# A nanobody against a thioredoxin-like fold domain-containing protein from Eubacteriales

Target sequence: MEIKLLGAKGCKVCQGLEQTLFDVLAELGVAAAVDKIDGVDDMVRYDVFALPGLVVNGQVKVSGRVPSKHEIAIWIKDASNAVG

Starting nanobody, numbered sequentially along the chain: QVQLVESGGGLVQAGGSLRLSCAVSGRTFSYYLIGWFRQAPGKEREFVAGINWRDGSTYVADSAKGRFTISRDNAKNSVYLQMDSLKPEDTALYYCAAQPFLIANMGLGEELVDYWGQGTQVTVSS

Backbone model:
Amino acid sequence: MEIKLLGAKGCKVCQGLEQTLFDVLAELGVAAAVDKIDGVDDMVRYDVFALPGLVVNGQVKVSGRVPSKHEIAIWIKDASNAVG
Amino acid sequence: QVQLVESGGGLVQAGGSLRLSCAVSGRTFSYYLIGWFRQAPGKEREFVAGINWRDGSTYVADSAKGRFTISRDNAKNSVYLQMDSLKPEDTALYYCAAQPFLIANMGLGEELVDYWGQGTQVTVSS
């Protein structure tokens, strides 16, 4: 499972999302390659116009809002089952 | 990359009006909040107003609300700051700036700015 966190340097909200993501992965016992990516180049790559962004296995799950812990858990579970 | 060129600064009497322009170019400018910061002598640079290029949402600092209006012209790739009811404390060097758009009210600061213009001086006399 590959996860990309799209953020910007100095973005405290992005840091909070990162912590929540790791908490969910640990609670679900899911191994994932997590990349924290700051910069507009990855916004262009994924056609994302607002930060923060969360991309799971190449699919944009959210941009321009902070997802709930529950939403993240659903996306991680779905991605685990699709691989599985 | 993004290029920002300011114009429209000058000397104006208190109570007067001035319109600043920022010509925007480059490959990725539509991914940014484009707006204005200002720096008065001896003070830190502060956010004034910004507009998300994509959706047109506007953000105005409390010190400027009710007096300054930000807008854009998609055909000219330009951002405008209309400054009304000017006060001597508005005297500053005004910079056009581009920062990645973050959730509103959570990331409006100079540390997030990727590109700056050269600055245009606004001087308000009493």
């Amino acid at each position: 499972m590959e996860i990309k966190l799209l953020g910007a340097k100095g973005c405290k909200v992005c840091q909070g999302l990162e912590q929540t993501l790791f908490d969910v992965l640990a609670e679900l016992g899911v191994a994932a390659a997590v990349d924290k990516i700051d910069g507009v180049d990855d916004m262009v790559r994924y056609d994302v116009f607002a930060l923060p962004g969360l991309v799971v296995n190449g699919q944009v799950k959210v941009s321009g809002r902070v997802p709930s812990k529950h939403e993240i858990a659903i996306w991680i579970k779905d991605a685990s089952n699709a691989v599985g | 990359q993004v290029q920002l060129v300011e114009s429209g600064g000058g000397l104006v009497q208190a109570g007067g009006s001035l319109r600043l322009s920022c010509a925007v170019s480059g490959r990725t400018f539509s991914y940014y909040l484009i707006g204005w910061f200002r720096q008065a002598p001896g003070k830190e640079r502060e956010f004034v107003a910004g507009i998300n290029w994509r959706d047109g949402s506007t953000y105005v600092a409390d010190s400027a609300k009710g007096r300054f209006t930000i807008s854009r012209d998609n055909a000219k790739n330009s951002v405008y700051l209309q400054m009304d009811s000017l006060k001597p404390e508005d005297t500053a060097l005004y910079y056009c700036a581009a920062q990645p758009f973050l959730i509103a009210n959570m990331g409006l600061g100079e540390e997030l700015v990727d590109y700056w213009g050269q600055g245009t001086q606004v001087t308000v006399s009493s």

All structures and binding outcomes here were predicted by computation, and none was measured.

## 1. P100T + L112I

We began in the nanobody's CDR3, where Pro100 rested against the target's Val40 and Leu112 against its Gly10. With both replaced, computed binding went down. The variant had no reliable pose, and we could not tell which substitution was responsible.

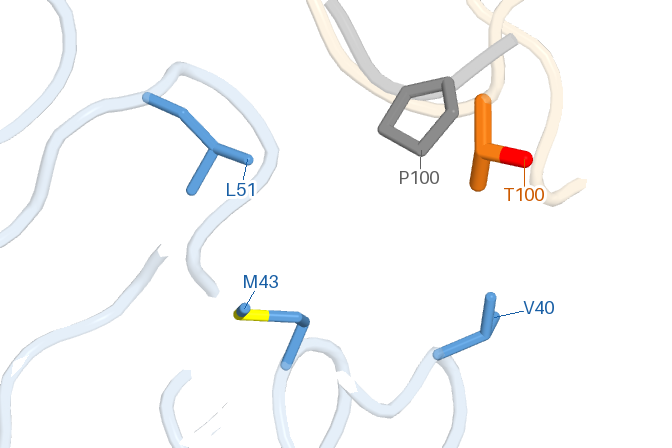
P100T near the target's Val40, Met43 and Leu51, with the old side chain gray, the new one orange and target residues blue. Only one of the repeated predictions is pictured each time, with dashes for its possible hydrogen bonds; some don't hold up in repeat predictions, and the text doesn't count them.

## 2. T28H

Thr28, in CDR1, touched Val40 and Val44 on a target helix. The predicted effect of histidine was positive, and this design became the parent. His28 touched only Val44. Perhaps its flat, polar ring suited the edge of this hydrophobic patch.

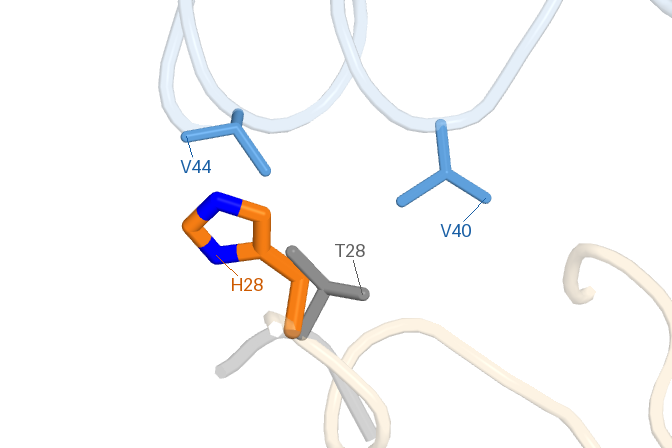
T28H beside the target's Val40 and Val44.

## 3. F101A

Phe101, in CDR3, lay against the target's Ala50 and made a backbone-to-backbone hydrogen bond with its Leu51. Trimming it to alanine sent computed binding down, and no pose was dependable. Alanine can make the same backbone bond, so the ring may have helped support this parent's loop.

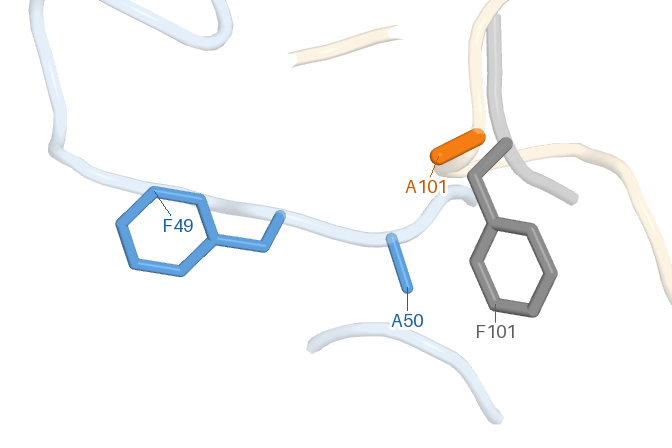
F101A, laid onto the earlier design's pose, with the target's Phe49 and Ala50.

## 4. R54F + P100E

Arg54, in CDR2, leaned on the target's Phe49, while Pro100 met its Val40. The predicted effect of changing both was strongly negative, leaving no trustworthy pose. Glutamate may have been costly to bury on a hydrophobic surface, but losing the arginine could also have mattered.

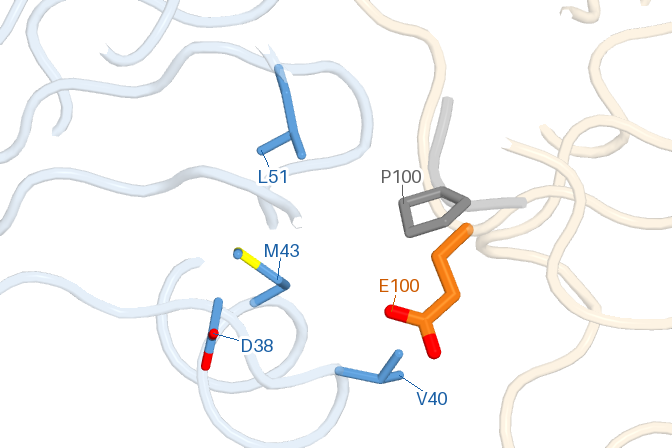
P100E near the target's Asp38, Val40, Met43 and Leu51.

## 5. R54V + I103V

This round paired Arg54, the neighbor of the target's Phe49, with Ile103 in CDR3, which touched target Gly64 and Arg65 and hydrogen-bonded to Leu51, backbone to backbone. Computed binding went down, and the pose was uncertain. Both side chains had shrunk, so either might have lost packing.

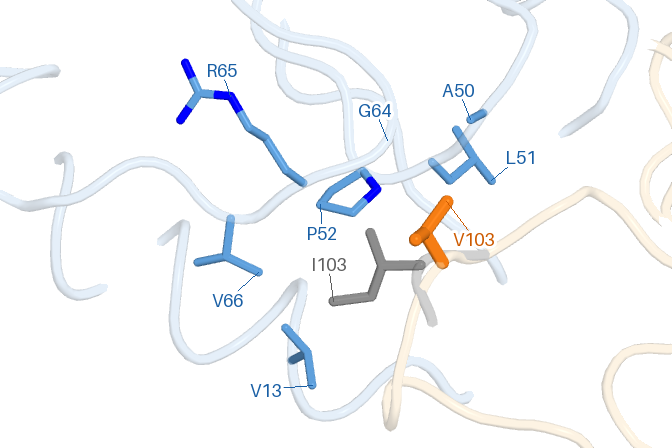
I103V among target residues including Leu51, Pro52, Gly64 and Arg65.

## 6. I103V

Next came Ile103 alone, with the same contacts to the target's Leu51, Gly64 and Arg65. The predicted effect was negative, again without a reliable pose. On this parent, removing one carbon was enough, perhaps by loosening the fit. The previous round therefore said little about Arg54.

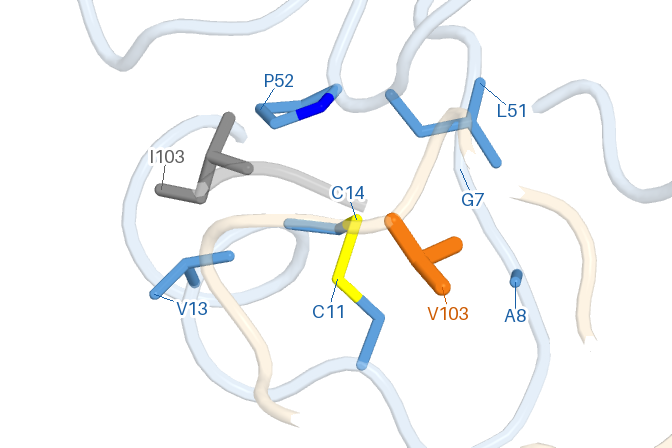
I103V, laid onto the earlier design's pose, near target residues including Cys11, Val13, Leu51 and Pro52.

## 7. Y31G

Tyr31, in CDR1, reached across the target's Val40, Met43, Val44, Val48 and Phe49 and hydrogen-bonded to its Asp47. With glycine there, computed binding went down sharply, and the nanobody could not be placed with confidence. The likely reason was the loss of a ring covering a broad hydrophobic patch, along with a hydroxyl suited to its polar rim.

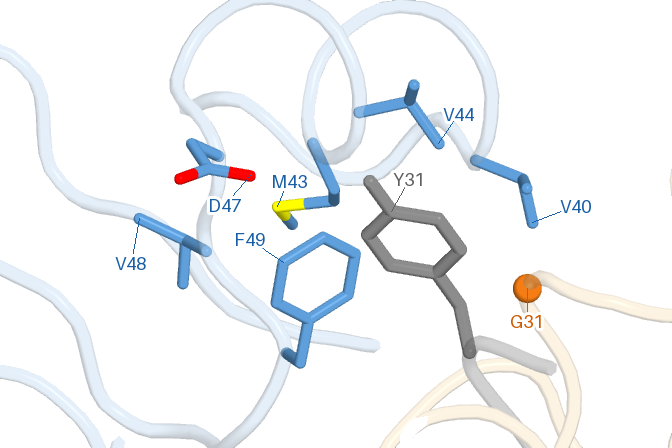
Y31G facing the target's Val40, Met43, Val44, Asp47, Val48 and Phe49.

## 8. H28F + L112P

His28 sat against the target's Val44, and Leu112 against its Gly10. Together these substitutions had a negative predicted effect and gave no dependable pose. Proline might have strained CDR3, or phenylalanine might have fitted less well than histidine.

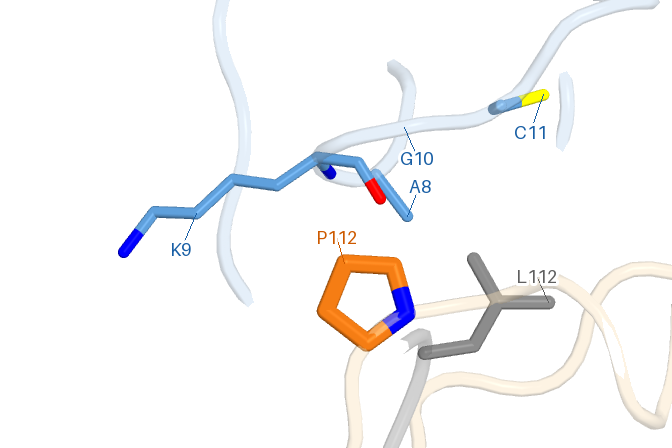
L112P beside the target's Ala8, Lys9, Gly10 and Cys11.

## 9. F101M

We returned to Phe101, with its contact to the target's Ala50 and its backbone bond to Leu51. With methionine, computed binding stayed about level, and the parent was retained. Met101 kept both interactions, suggesting that an aromatic ring was not required.

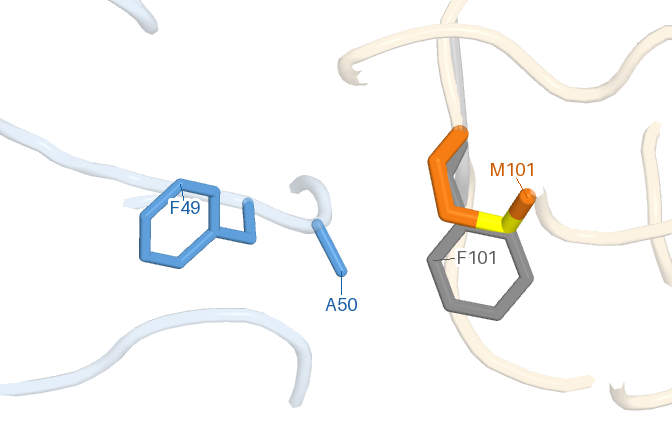
F101M next to the target's Phe49 and Ala50.

## 10. I103V + L112M

Ile103, beside the target's Leu51, Gly64 and Arg65, was now changed along with Leu112, beside its Gly10. Computed binding went up, and the pair was carried forward. Val103 kept the backbone bond and Gly64 but lost Arg65, while Met112 still touched Gly10.

Since I103V alone had been unfavorable on this same parent, methionine made the difference. Its flexible, unbranched side chain may have settled more easily against the target's loop.

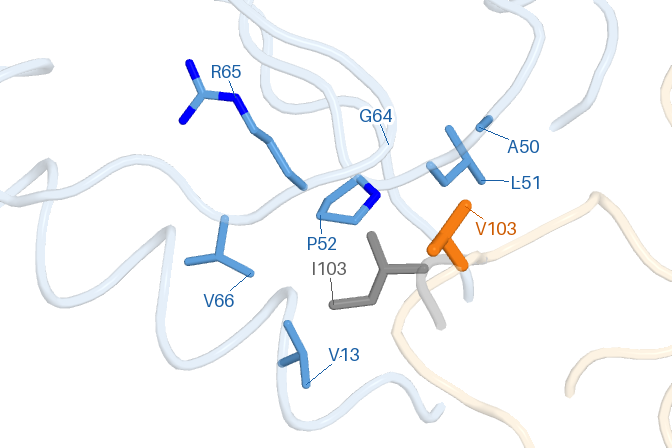
I103V with target residues including Leu51, Pro52, Gly64 and Arg65.

## 11. F101A + M106F

In this parent's CDR3, Phe101 still met the target's Ala50 and Leu51, while Met106 had no consistent target contact. The predicted effect was positive, giving us a new parent. Ala101 preserved both interactions, Phe106 made no consistent contact, and Val103 gained the target's Pro52 and Arg65.

Why was alanine acceptable now, unlike in round 3? Phe106, or the substitutions inherited from round 10, may have supported the loop in place of the old ring, but we could not separate their contributions.

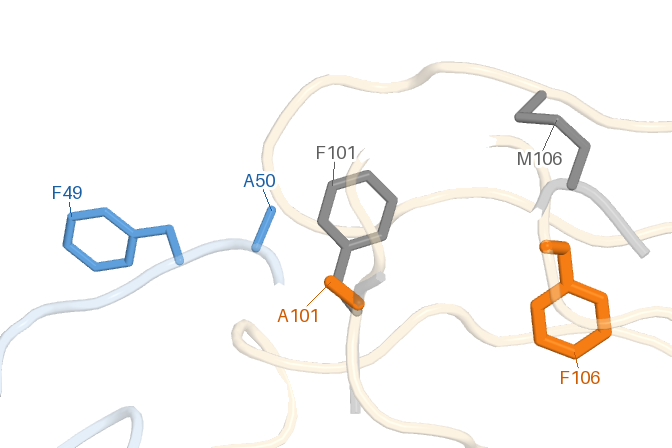
F101A + M106F, shown with the target's Phe49 and Ala50.

## 12. D114W

Asp114, late in CDR3, only grazed the target's Lys9 and Val40. Tryptophan drove computed binding steeply down. It lay against target Asp38, Gly39 and Val40, while the nanobody's Pro100 lost Val40. The bulky ring probably displaced the proline, so its new contacts came at the expense of an existing fit.

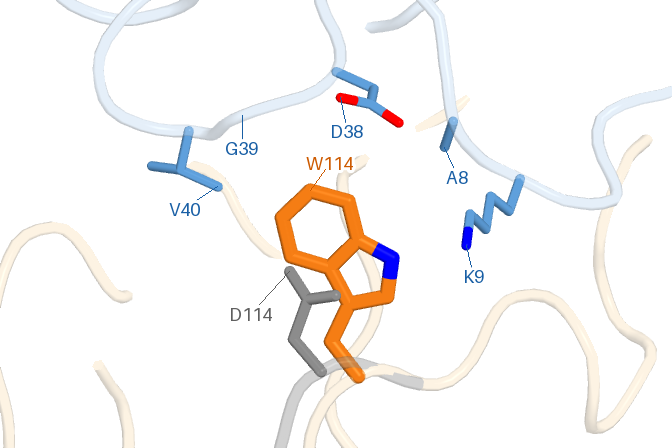
D114W near the target's Ala8, Lys9, Asp38, Gly39 and Val40.

## 13. H28I

His28 was still touching the target's Val44. With isoleucine, the predicted effect was negative. Yet Ile28 reached both Val40 and Val44, and the nanobody's Tyr31 regained its hydrogen bond to target Asp47, which this parent lacked. The contacts did not explain the decline.

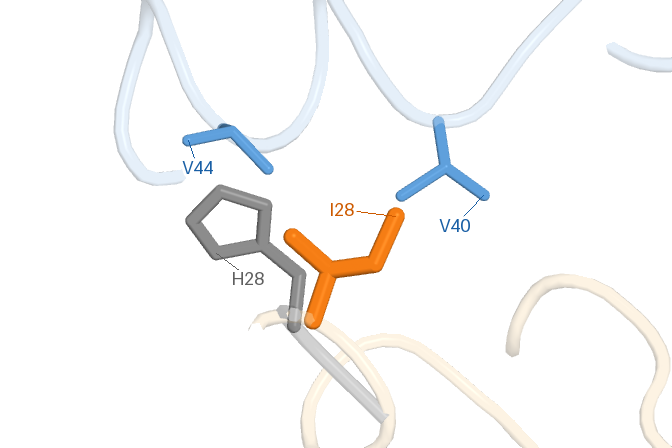
H28I beside the target's Val40 and Val44.

## 14. L33A

Leu33, in CDR1, had no lasting contact with the target. When it became alanine, computed binding went up, and we kept the substitution. Ala33 also stayed off the target, but Tyr31 recovered its bond to target Asp47. The smaller residue may have let the loops settle differently. That bond was probably not the whole explanation, since it had also appeared in round 13.

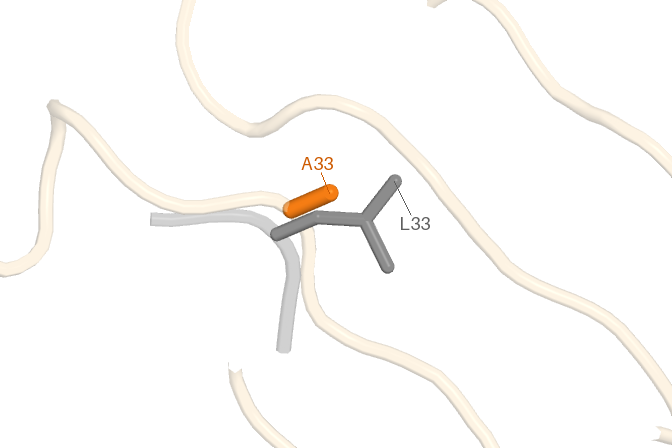
L33A, with no target residue close enough to be drawn.

## 15. Y31V + P100A

Tyr31 covered the target's patch from Val40 to Phe49 and bonded to its Asp47, while Pro100 touched target Ala8 and Val40. The pair had a large negative predicted effect, with no credible pose. Valine lacks tyrosine's reach and hydroxyl, which fitted the lesson of glycine, although losing the proline may have contributed.

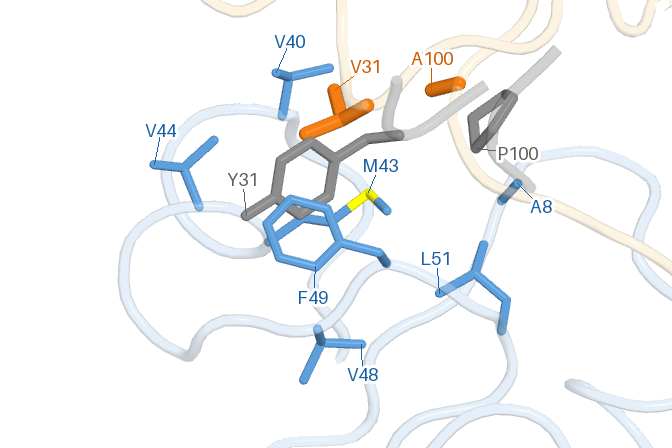
Y31V + P100A near target residues including Ala8, Val40, Met43, Val44 and Phe49.

## 16. P100I

Here Pro100, against the target's Ala8 and Val40, was changed by itself. Computed binding went far down. Ile100 touched target Gly39, Val40, Met43 and Leu51, and the nanobody's Leu102 gained Cys11, so contacts were not in short supply. Every variant lacking this proline had fared worse, suggesting that its compact, rigid ring shaped CDR3 for the site.

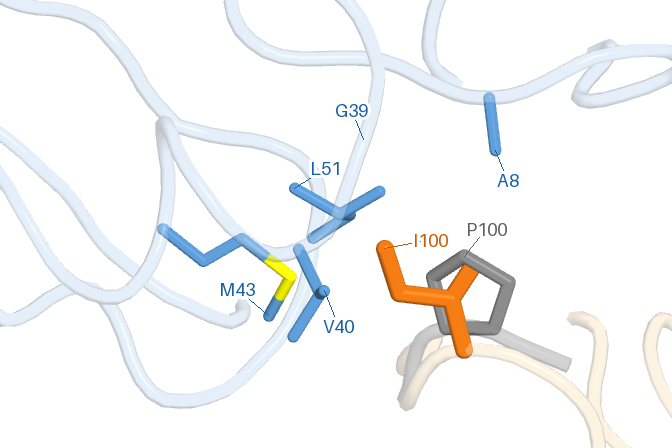
P100I among the target's Ala8, Gly39, Val40, Met43 and Leu51.

## What this target wants from a binder

The best design came from round 14 and carried T28H + L33A + F101A + I103V + M106F + L112M. Its computed binding was far above that of the start, and its interface was modelled with moderate confidence.

Final nanobody: QVQLVESGGGLVQAGGSLRLSCAVSGRHFSYYAIGWFRQAPGKEREFVAGINWRDGSTYVADSAKGRFTISRDNAKNSVYLQMDSLKPEDTALYYCAAQPALVANFGLGEEMVDYWGQGTQVTVSS

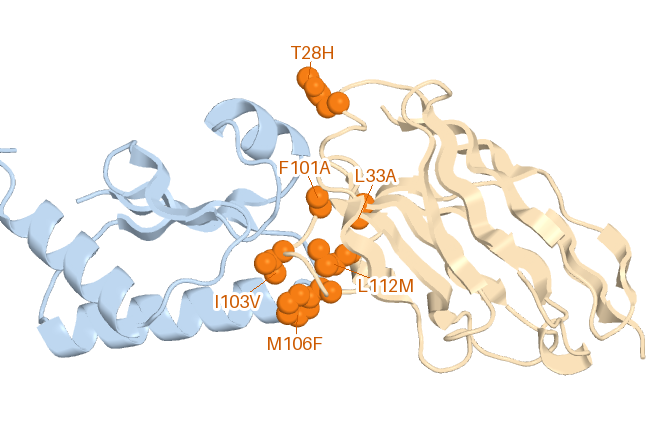
The final complex, with the target pale blue, the nanobody pale orange and side chains that differ from the start as orange spheres.

The predictions favored covering the target's hydrophobic patch, from Val40 to Phe49, with Tyr31, whose ring and hydrogen bond to target Asp47 suited both surface and rim. Around it, the nanobody's Tyr32 touched Val40, Arg54 touched Phe49, and His28 met Val44, outperforming threonine and isoleucine. Tyr32 and Arg54 were never tested alone.

In CDR3, they favored a rigid Pro100, followed by backbone hydrogen bonds from positions 101 and 103 to the target's Leu51. Alanine and valine sufficed there, but only alongside other substitutions. Hydrophobic side chains completed the final interface: Leu102 on target Val13 and Leu51, Phe106 now on Val13, and a flexible Met112 on Gly10 and Cys11. Away from the target, a small residue was preferred at position 33.

The predictions argued against shrinking Tyr31, replacing Pro100 or putting a bulky ring at position 114. Several variants gained contacts while losing computed binding, so preserving the fit of the loops appeared to matter more than touching more of the target.